Student: An aspartate in one loop of this target, a transglycosylase SLT domain-containing protein, sits among side chains from both halves of an antibody Fv. How should I read their interface?

Target: MIDLPPNALIERAVEPEMLSKCIDFASKRFDVNKIVIRAIVNVEGGKIGTISKNSNGSYDLGVMQINTIHLKDIRKKYPRVGWRELAFNPCINIAVGTSILSERISESPNYWLGVGSYHSKTPKYRNRYLGKVKKAVATLIAGR

Starting Fv: VH: QVQLQESGPGLVKPSQTLSLTCSFSGFSLSNPVYKVGWIRQPSGKGLEWLAYIEDFDDATYNPSLKSRLTISKDTSKNQVSLKITSVTAADTAVYFCARGYNHYFDYWGQGTLVTVSS VL: DIQMTQSTSSLSASVGDRVTITCRASQRINNRFAWYQQKPGKAVKLLIYYASRLQSGVPSRFSGSGSGTDYTLTISSLQQEDFATYFCQQGLFRLYTFGQGTKLEIK

The two are predicted to dock like this:
Amino acid sequence: MIDLPPNALIERAVEPEMLSKCIDFASKRFDVNKIVIRAIVNVEGGKIGTISKNSNGSYDLGVMQINTIHLKDIRKKYPRVGWRELAFNPCINIAVGTSILSERISESPNYWLGVGSYHSKTPKYRNRYLGKVKKAVATLIAGR
Amino acid sequence: QVQLQESGPGLVKPSQTLSLTCSFSGFSLSNPVYKVGWIRQPSGKGLEWLAYIEDFDDATYNPSLKSRLTISKDTSKNQVSLKITSVTAADTAVYFCARGYNHYFDYWGQGTLVTVSS
Amino acid sequence: DIQMTQSTSSLSASVGDRVTITCRASQRINNRFAWYQQKPGKAVKLLIYYASRLQSGVPSRFSGSGSGTDYTLTISSLQQEDFATYFCQQGLFRLYTFGQGTKLEIK
């Protein structure tokens, strides 16, 4: 079970240069275009130390809002990565979140259905999330 | 629908630079889900991935060949180009361009033969 | 570097046969694995992605299986148009490698 840290409400934005380096690493490591990763970071709105409780008793952790249902599988692949690392280390969070995203994309016949499945496999929530991500992608492309 | 077509010189002399162009239609690199890559096949041998390029990201190269390869794009013309410097007979192959989607190449060109001979 | 090995370079079979082609990765590749068909003078075709998923437009007689390091392409009832060379491919970590190919010859 997760024990929340005493200062769980203290959140910090990732410095822009650090965020870019974390995204570049995750993009190369897991073969996901960096604009898609950045769009998800923007949509999730997580910061260093963000911990969001879900109605089913799980938590969404850190920059990419990684759900605690993944913790057992994450620990199996990365024994030193627990909920504290996911909540408070932005590069570990983005790498692990991108690993999950990459798996959802790879297992899907439709890339964007895979992206939506990062948030939820339930069609209603998946499709709403995908709409937000596509809008974020369009904004990032326009700003280039 | 989705089509890719390679064009190249056919014959190149050793030590010269081999230049290839991929023209494609039915998709655009402005969509971040797609990439375009180059794969080659020497006669009677297997496939060797060379490079790919996508919008908003750096090009990615086969590490064993990286020092000789340059891939570039013109997104508005739907074209991708590959240069291979200092060619030898070992670079004689059929060269394919292909669309990358996910971790796989879902559409391929017909290929173009390039022979390196004096 | 992840090496992909197709231990059989050539395979002969008759129309109607069930055919199995194998491919082994030098390390685990987390199902980032595909099968391709190549015929002379034709564009290469993607058959199977994510180890077991059938690409749109590919006949249902083709199937893929396996996980970890060992992967298999099966043709349940071989047709005359299926003679070709078959390549496996891994796509882990943006660095793509192919097997050397298995040529399927119809008796």

Tutor: That aspartate is Asp31. Target residues take no prefix, while H: and L: mark the binder's heavy and light chains, each numbered sequentially. Every structure and binding outcome here is computed, not measured. Each round edits the best design so far, called the template.

Student: In the first round, is predicted binding up, down or flat after L:F93D?

Tutor: Down. L:Phe93, in CDR-L3, rests against Arg29, whereas aspartate finds no stable partner, and H:Tyr52 loses its hydrogen bond to Asp31. An acid might seem suited to an arginine, but no salt bridge forms, so it may pay for shedding water without a return. The start remains the template.

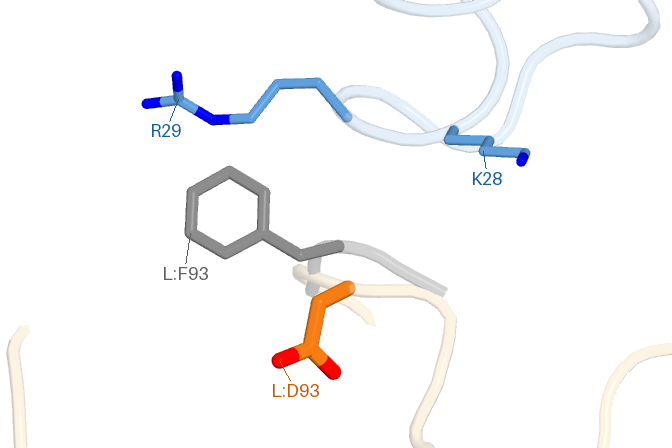
L:F93D beside Lys28 and Arg29, with the old side chain gray, the new one orange and target residues blue. Here and below, any dashes link polar atoms that lie close in one sampled model; the text follows the consensus of the predictions, so the two can differ.

Student: What's L:F93I likely to do to binding?

Tutor: Likely nothing, so the template stands. Isoleucine also gives up Arg29. Elsewhere, H:Asp57 gains a hydrogen bond to Ser27 and H:Asp55 loses its salt bridge to Arg144. The ring seems dispensable, which suggests that aspartate's trouble lies in its own chemistry.

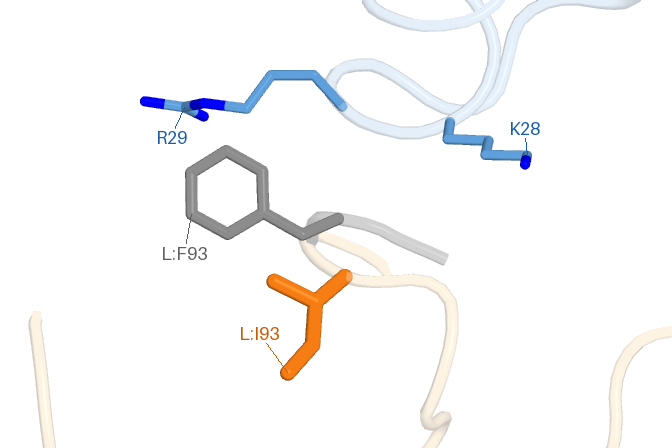
L:F93I with the target's Lys28 and Arg29.

Student: Might the H:N102V variant be expected to bind more poorly?

Tutor: No; it should bind better. H:Asn102, in CDR-H3, lies against Ile105 and hydrogen-bonds to its backbone. Valine drops that bond but packs against both Ile105 and Ser106. A compact nonpolar side chain probably suits this helix surface, and it costs less to bury than an amide. This variant becomes the template.

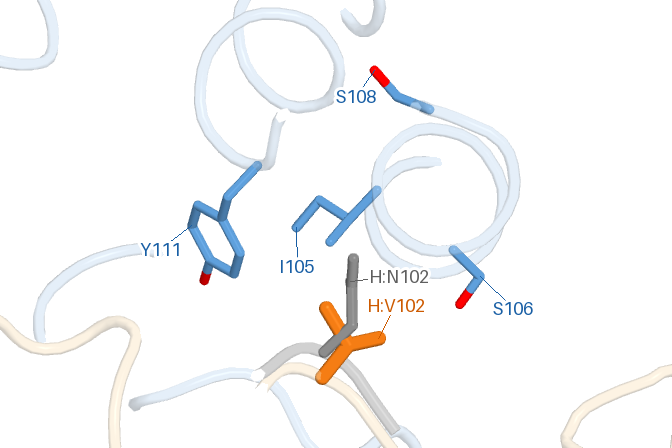
H:N102V among the target's Ile105, Ser106, Ser108 and Tyr111.

Student: Does the variant with H:P32E and L:Y50T lose affinity?

Tutor: Yes, a large loss is predicted. In the template, H:Pro32 of CDR-H1 nestles against Asn33, Val36 and Val137. L:Tyr50 of CDR-L2 hydrogen-bonds to Glu103 and covers Ser106 and Glu107. The variant cannot be placed reliably on the target. A charge beside valines could hurt, as could threonine's short reach, but the effects can't be separated. Neither edit is kept.

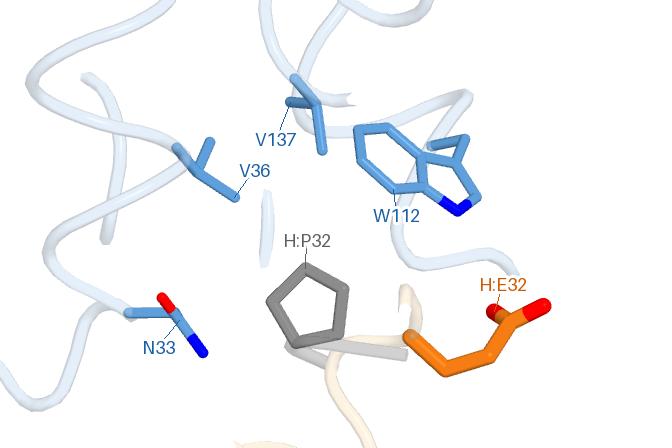
H:P32E near the target's Asn33, Val36, Trp112 and Val137.

Student: Would L:R32T bind better or worse than the template?

Tutor: Far worse, by prediction, and it is dropped. L:Arg32, in CDR-L1, forms a salt bridge with Glu103 and a hydrogen bond with Ser102. With threonine, no dependable binding mode emerges. It presumably lacks both the length and the charge to engage that helix.

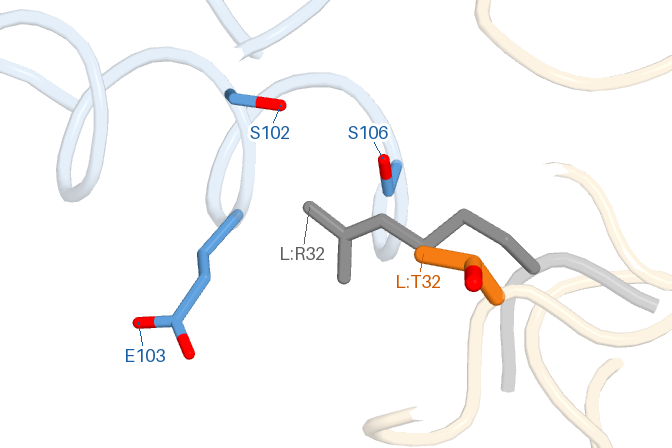
L:R32T with the target's Ser102, Glu103 and Ser106.

Student: Does H:F56M with L:R94D outperform the template?

Tutor: No, it is expected to underperform badly. H:Phe56, in CDR-H2, lies against Ile35 and Ile141. L:Arg94, in CDR-L3, hydrogen-bonds to Ser27's side chain and backbone, runs along Lys28 and Asp31, and pairs with Asp31's charge. The variant's placement is uncertain. Acid facing acid is a plausible cause, though losing the aromatic ring may contribute. Both edits are set aside.

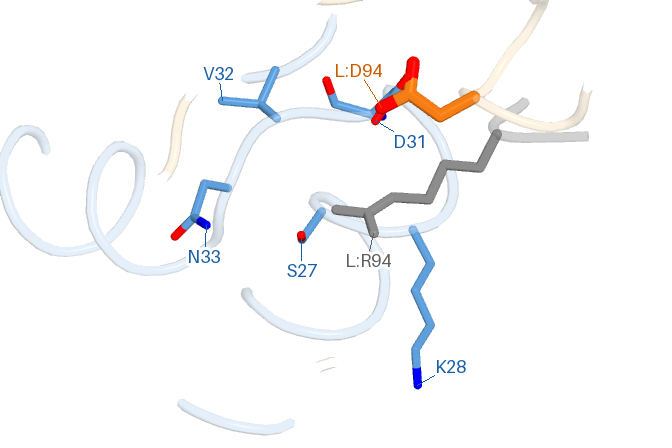
L:R94D laid onto the template's pose, near the target's Ser27, Lys28 and Asp31.

Student: Up, down or flat: binding after L:R94Y alone?

Tutor: Sharply down in the prediction, with no trustworthy pose. Tyrosine is large and can donate a hydrogen bond, but it cannot replace arginine's salt bridge to Asp31. Bulk apparently isn't enough, and the template keeps arginine.

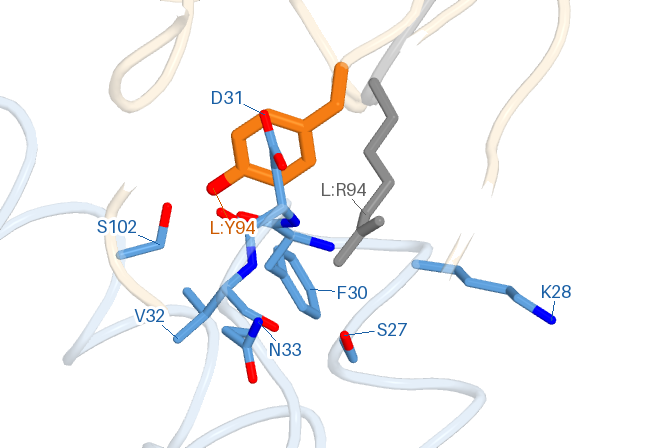
L:R94Y laid onto the template's pose, with target residues including Ser27, Phe30 and Asp31.

Student: What's L:R94H likely to do?

Tutor: Likely diminish binding greatly, so it isn't adopted. The complex is too uncertain to read new contacts from. Histidine is shorter than arginine and mostly uncharged at neutral pH, so it probably cannot link Ser27 with Asp31.

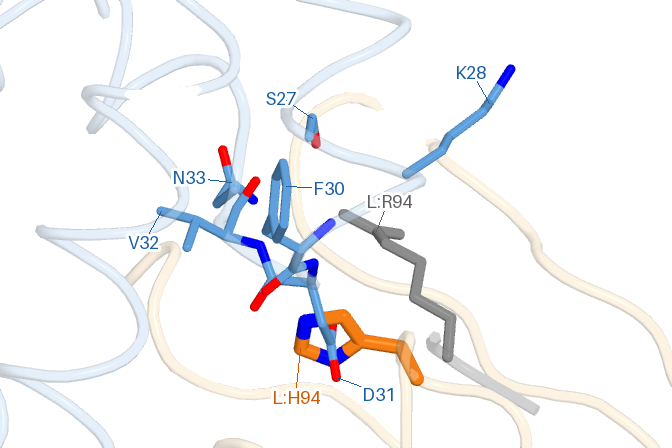
L:R94H laid onto the template's pose, beside the target's Ser27, Lys28 and Asp31.

Student: Might L:R53K be expected to bind more poorly?

Tutor: No; binding should be similar. L:Arg53, in CDR-L2, leans on Glu107 and hydrogen-bonds to its backbone. Lysine retains the packing without the bond, and H:His103 loses its hydrogen bond to Asp31. Another long, positive side chain seems adequate here, but the template is unchanged.

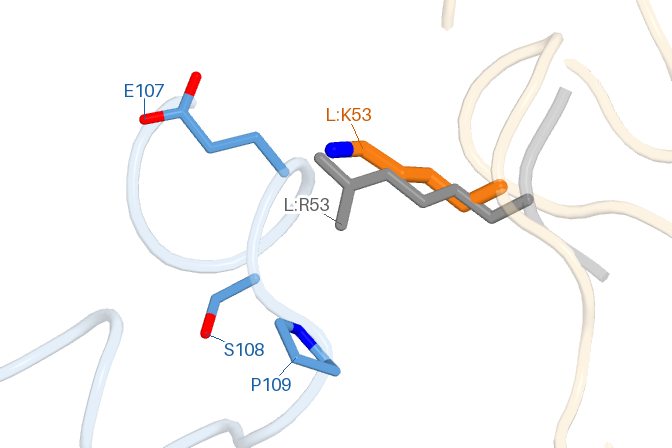
L:R53K beside the target's Glu107, Ser108 and Pro109.

Student: Does the L:R94Q variant lose affinity?

Tutor: Yes, computed affinity falls steeply, and the Fv has no well-defined position. Glutamine could in principle hydrogen-bond to Ser27, but it offers Asp31 no opposite charge. Taken with the other replacements, this suggests that the site needs arginine's combination of charge, reach and hydrogen-bond donors. Arginine stays.

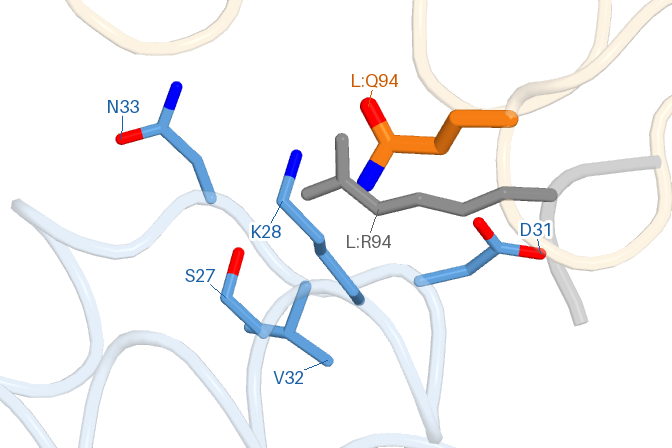
L:R94Q with the target's Ser27, Lys28, Asp31 and Asn33.

Student: Would H:V33F with H:F56D bind better or worse than the template?

Tutor: Much worse, the prediction says. H:Val33, in CDR-H1, fits against Tyr111 and Trp112, while H:Phe56 covers Ile35 and Ile141. No reliable complex is available to inspect. Phenylalanine might crowd the aromatic patch, and aspartate is a poor match for isoleucines, but either or both could be responsible. Neither carries forward.

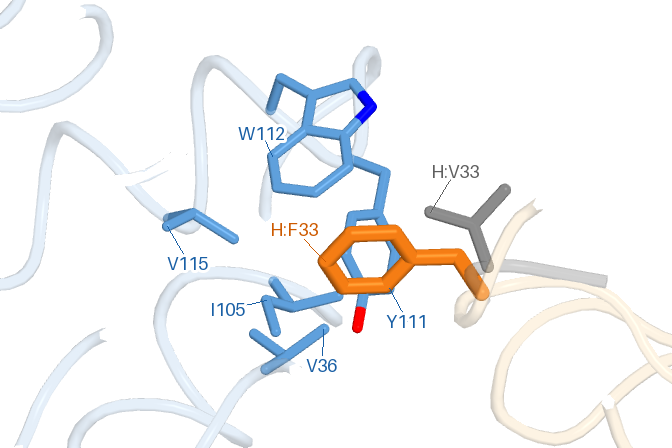
H:V33F laid onto the template's pose, near the target's Val36, Ile105, Tyr111 and Trp112.

Student: Does H:D55S with L:F93N outperform the template?

Tutor: Yes, it is predicted to bind better, and both edits enter the template. H:Asp55, in CDR-H2, hydrogen-bonds through its backbone to Asn33, which serine only grazes. Likewise, L:Asn93 just brushes Arg29, where phenylalanine packs. These lighter contacts don't explain the gain. Removing an acid or a partly exposed ring might help, but neither edit can be credited alone.

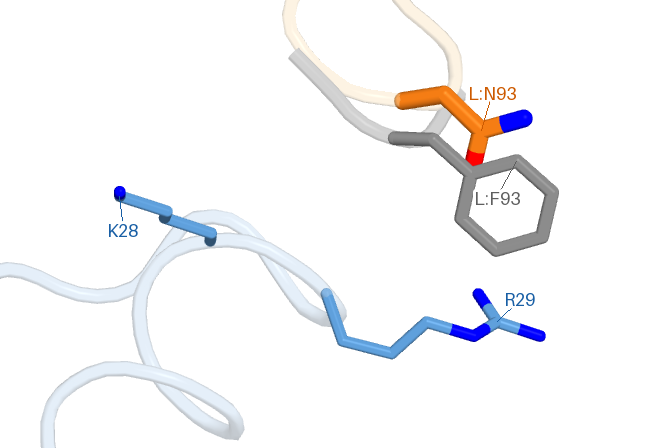
L:F93N beside the target's Lys28 and Arg29.

Student: Is binding up, down or flat after H:H103I?

Tutor: Predicted binding is far down. H:His103, in CDR-H3, sits against Asp31 and hydrogen-bonds to it and to Ser106. The isoleucine variant yields no credible arrangement. Its side chain cannot hydrogen-bond, so it may leave those polar groups covered but unsatisfied. Histidine is retained.

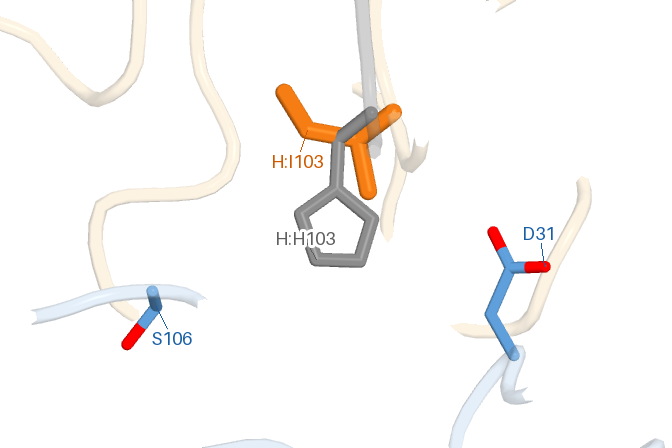
H:H103I with the target's Asp31 and Ser106.

Student: What's H:E54V likely to do to binding?

Tutor: Likely enhance it. H:Glu54, in CDR-H2, hydrogen-bonds to Asn33, which valine hardly reaches. However, H:Tyr52 now bonds to Asp31 and H:Asp57 to Ser27, while H:Pro32 shifts its packing from Asn33, Val36 and Val137 to Ile35. In the starting design this glutamate lies close to Asp31, so relief of charge repulsion is a reasonable inference. The edit joins the template.

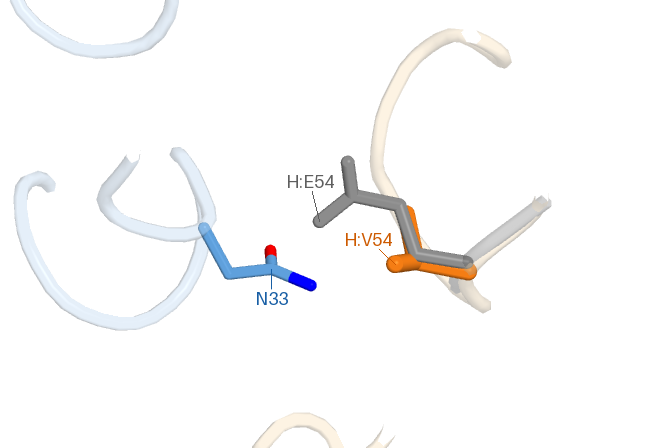
H:E54V next to the target's Asn33.

Student: Might H:D58Y with L:R53K be expected to bind more poorly?

Tutor: Yes, poorer binding is expected. H:Asp58, in CDR-H2, forms salt bridges with Lys28 and Lys34. Tyrosine trades them for a hydrogen bond to Asp24 and packing against Lys28. L:Lys53 preserves arginine's contacts with Glu107, and H:Pro32 and H:His103 gain some packing. Since L:R53K alone looks neutral on an earlier template, the lost salt bridges are the likelier cause. Neither edit is kept.

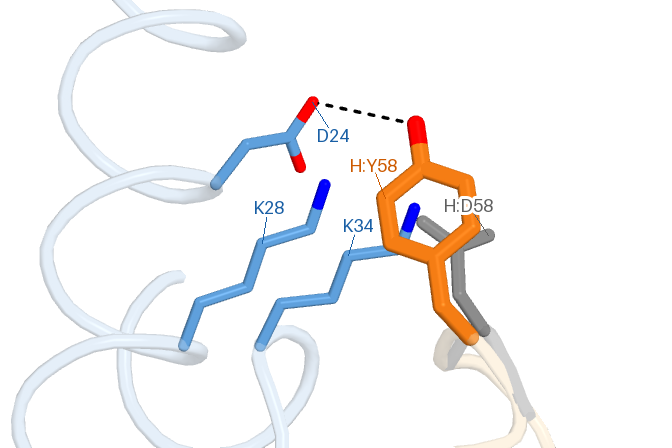
H:D58Y among the target's Asp24, Lys28 and Lys34.

Student: Does the H:V33A variant lose affinity?

Tutor: No, modelled affinity is preserved. Valine touches Tyr111 and Trp112, but alanine reaches only Tyr111. Meanwhile H:Asn31 gains a hydrogen bond to Trp112, and H:Pro32 exchanges its backbone bond to Asn33 for packing against Asn33 and Val36. These adjustments may offset the smaller side chain. The template keeps valine.

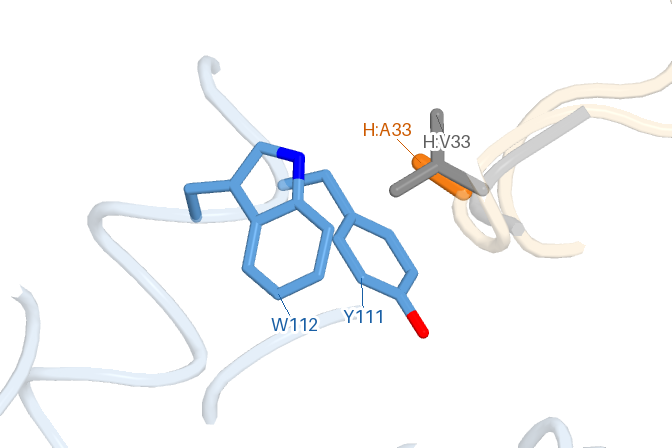
H:V33A beside the target's Tyr111 and Trp112.

Student: Which design comes out best overall?

Tutor: The one carrying H:E54V, H:D55S, H:N102V and L:F93N. It is predicted to bind far better than the start, with a confidently modelled interface.

Its sequence is: VH: QVQLQESGPGLVKPSQTLSLTCSFSGFSLSNPVYKVGWIRQPSGKGLEWLAYIVSFDDATYNPSLKSRLTISKDTSKNQVSLKITSVTAADTAVYFCARGYVHYFDYWGQGTLVTVSS VL: DIQMTQSTSSLSASVGDRVTITCRASQRINNRFAWYQQKPGKAVKLLIYYASRLQSGVPSRFSGSGSGTDYTLTISSLQQEDFATYFCQQGLNRLYTFGQGTKLEIK

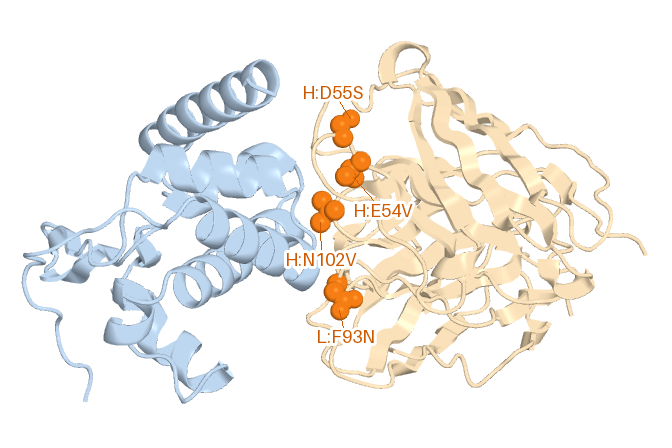
The whole final complex, with the target pale blue, the binder pale orange and side chains that differ from the start as orange spheres.

Student: So what does this target want from a binder?

Tutor: The predictions favor positive and hydrogen-bonding partners around Asp31, notably L:Arg94, accompanied by H:Lys35, H:Tyr52 and L:Tyr96. They also prefer H:His103 to isoleucine, although its contacts vary between models. Elsewhere they favor matched charges, with L:Arg32 facing Glu103 and probably H:Asp58 facing Lys28 and Lys34.

For packing, they favor a compact nonpolar residue at H:102 against Ile105 and Ser106, and accept valine or alanine at H:33 beside Tyr111. H:Pro32, H:Phe56 and L:Tyr50 look worth keeping, though they are changed only in paired edits. Neutral residues suit H:54 and L:93, and possibly H:55, while L:53 tolerates lysine.

They argue against acids at H:54 or L:93, against replacing the salt-bridging arginines, and against valuing a hydrogen bond without considering what its polar group costs in that setting.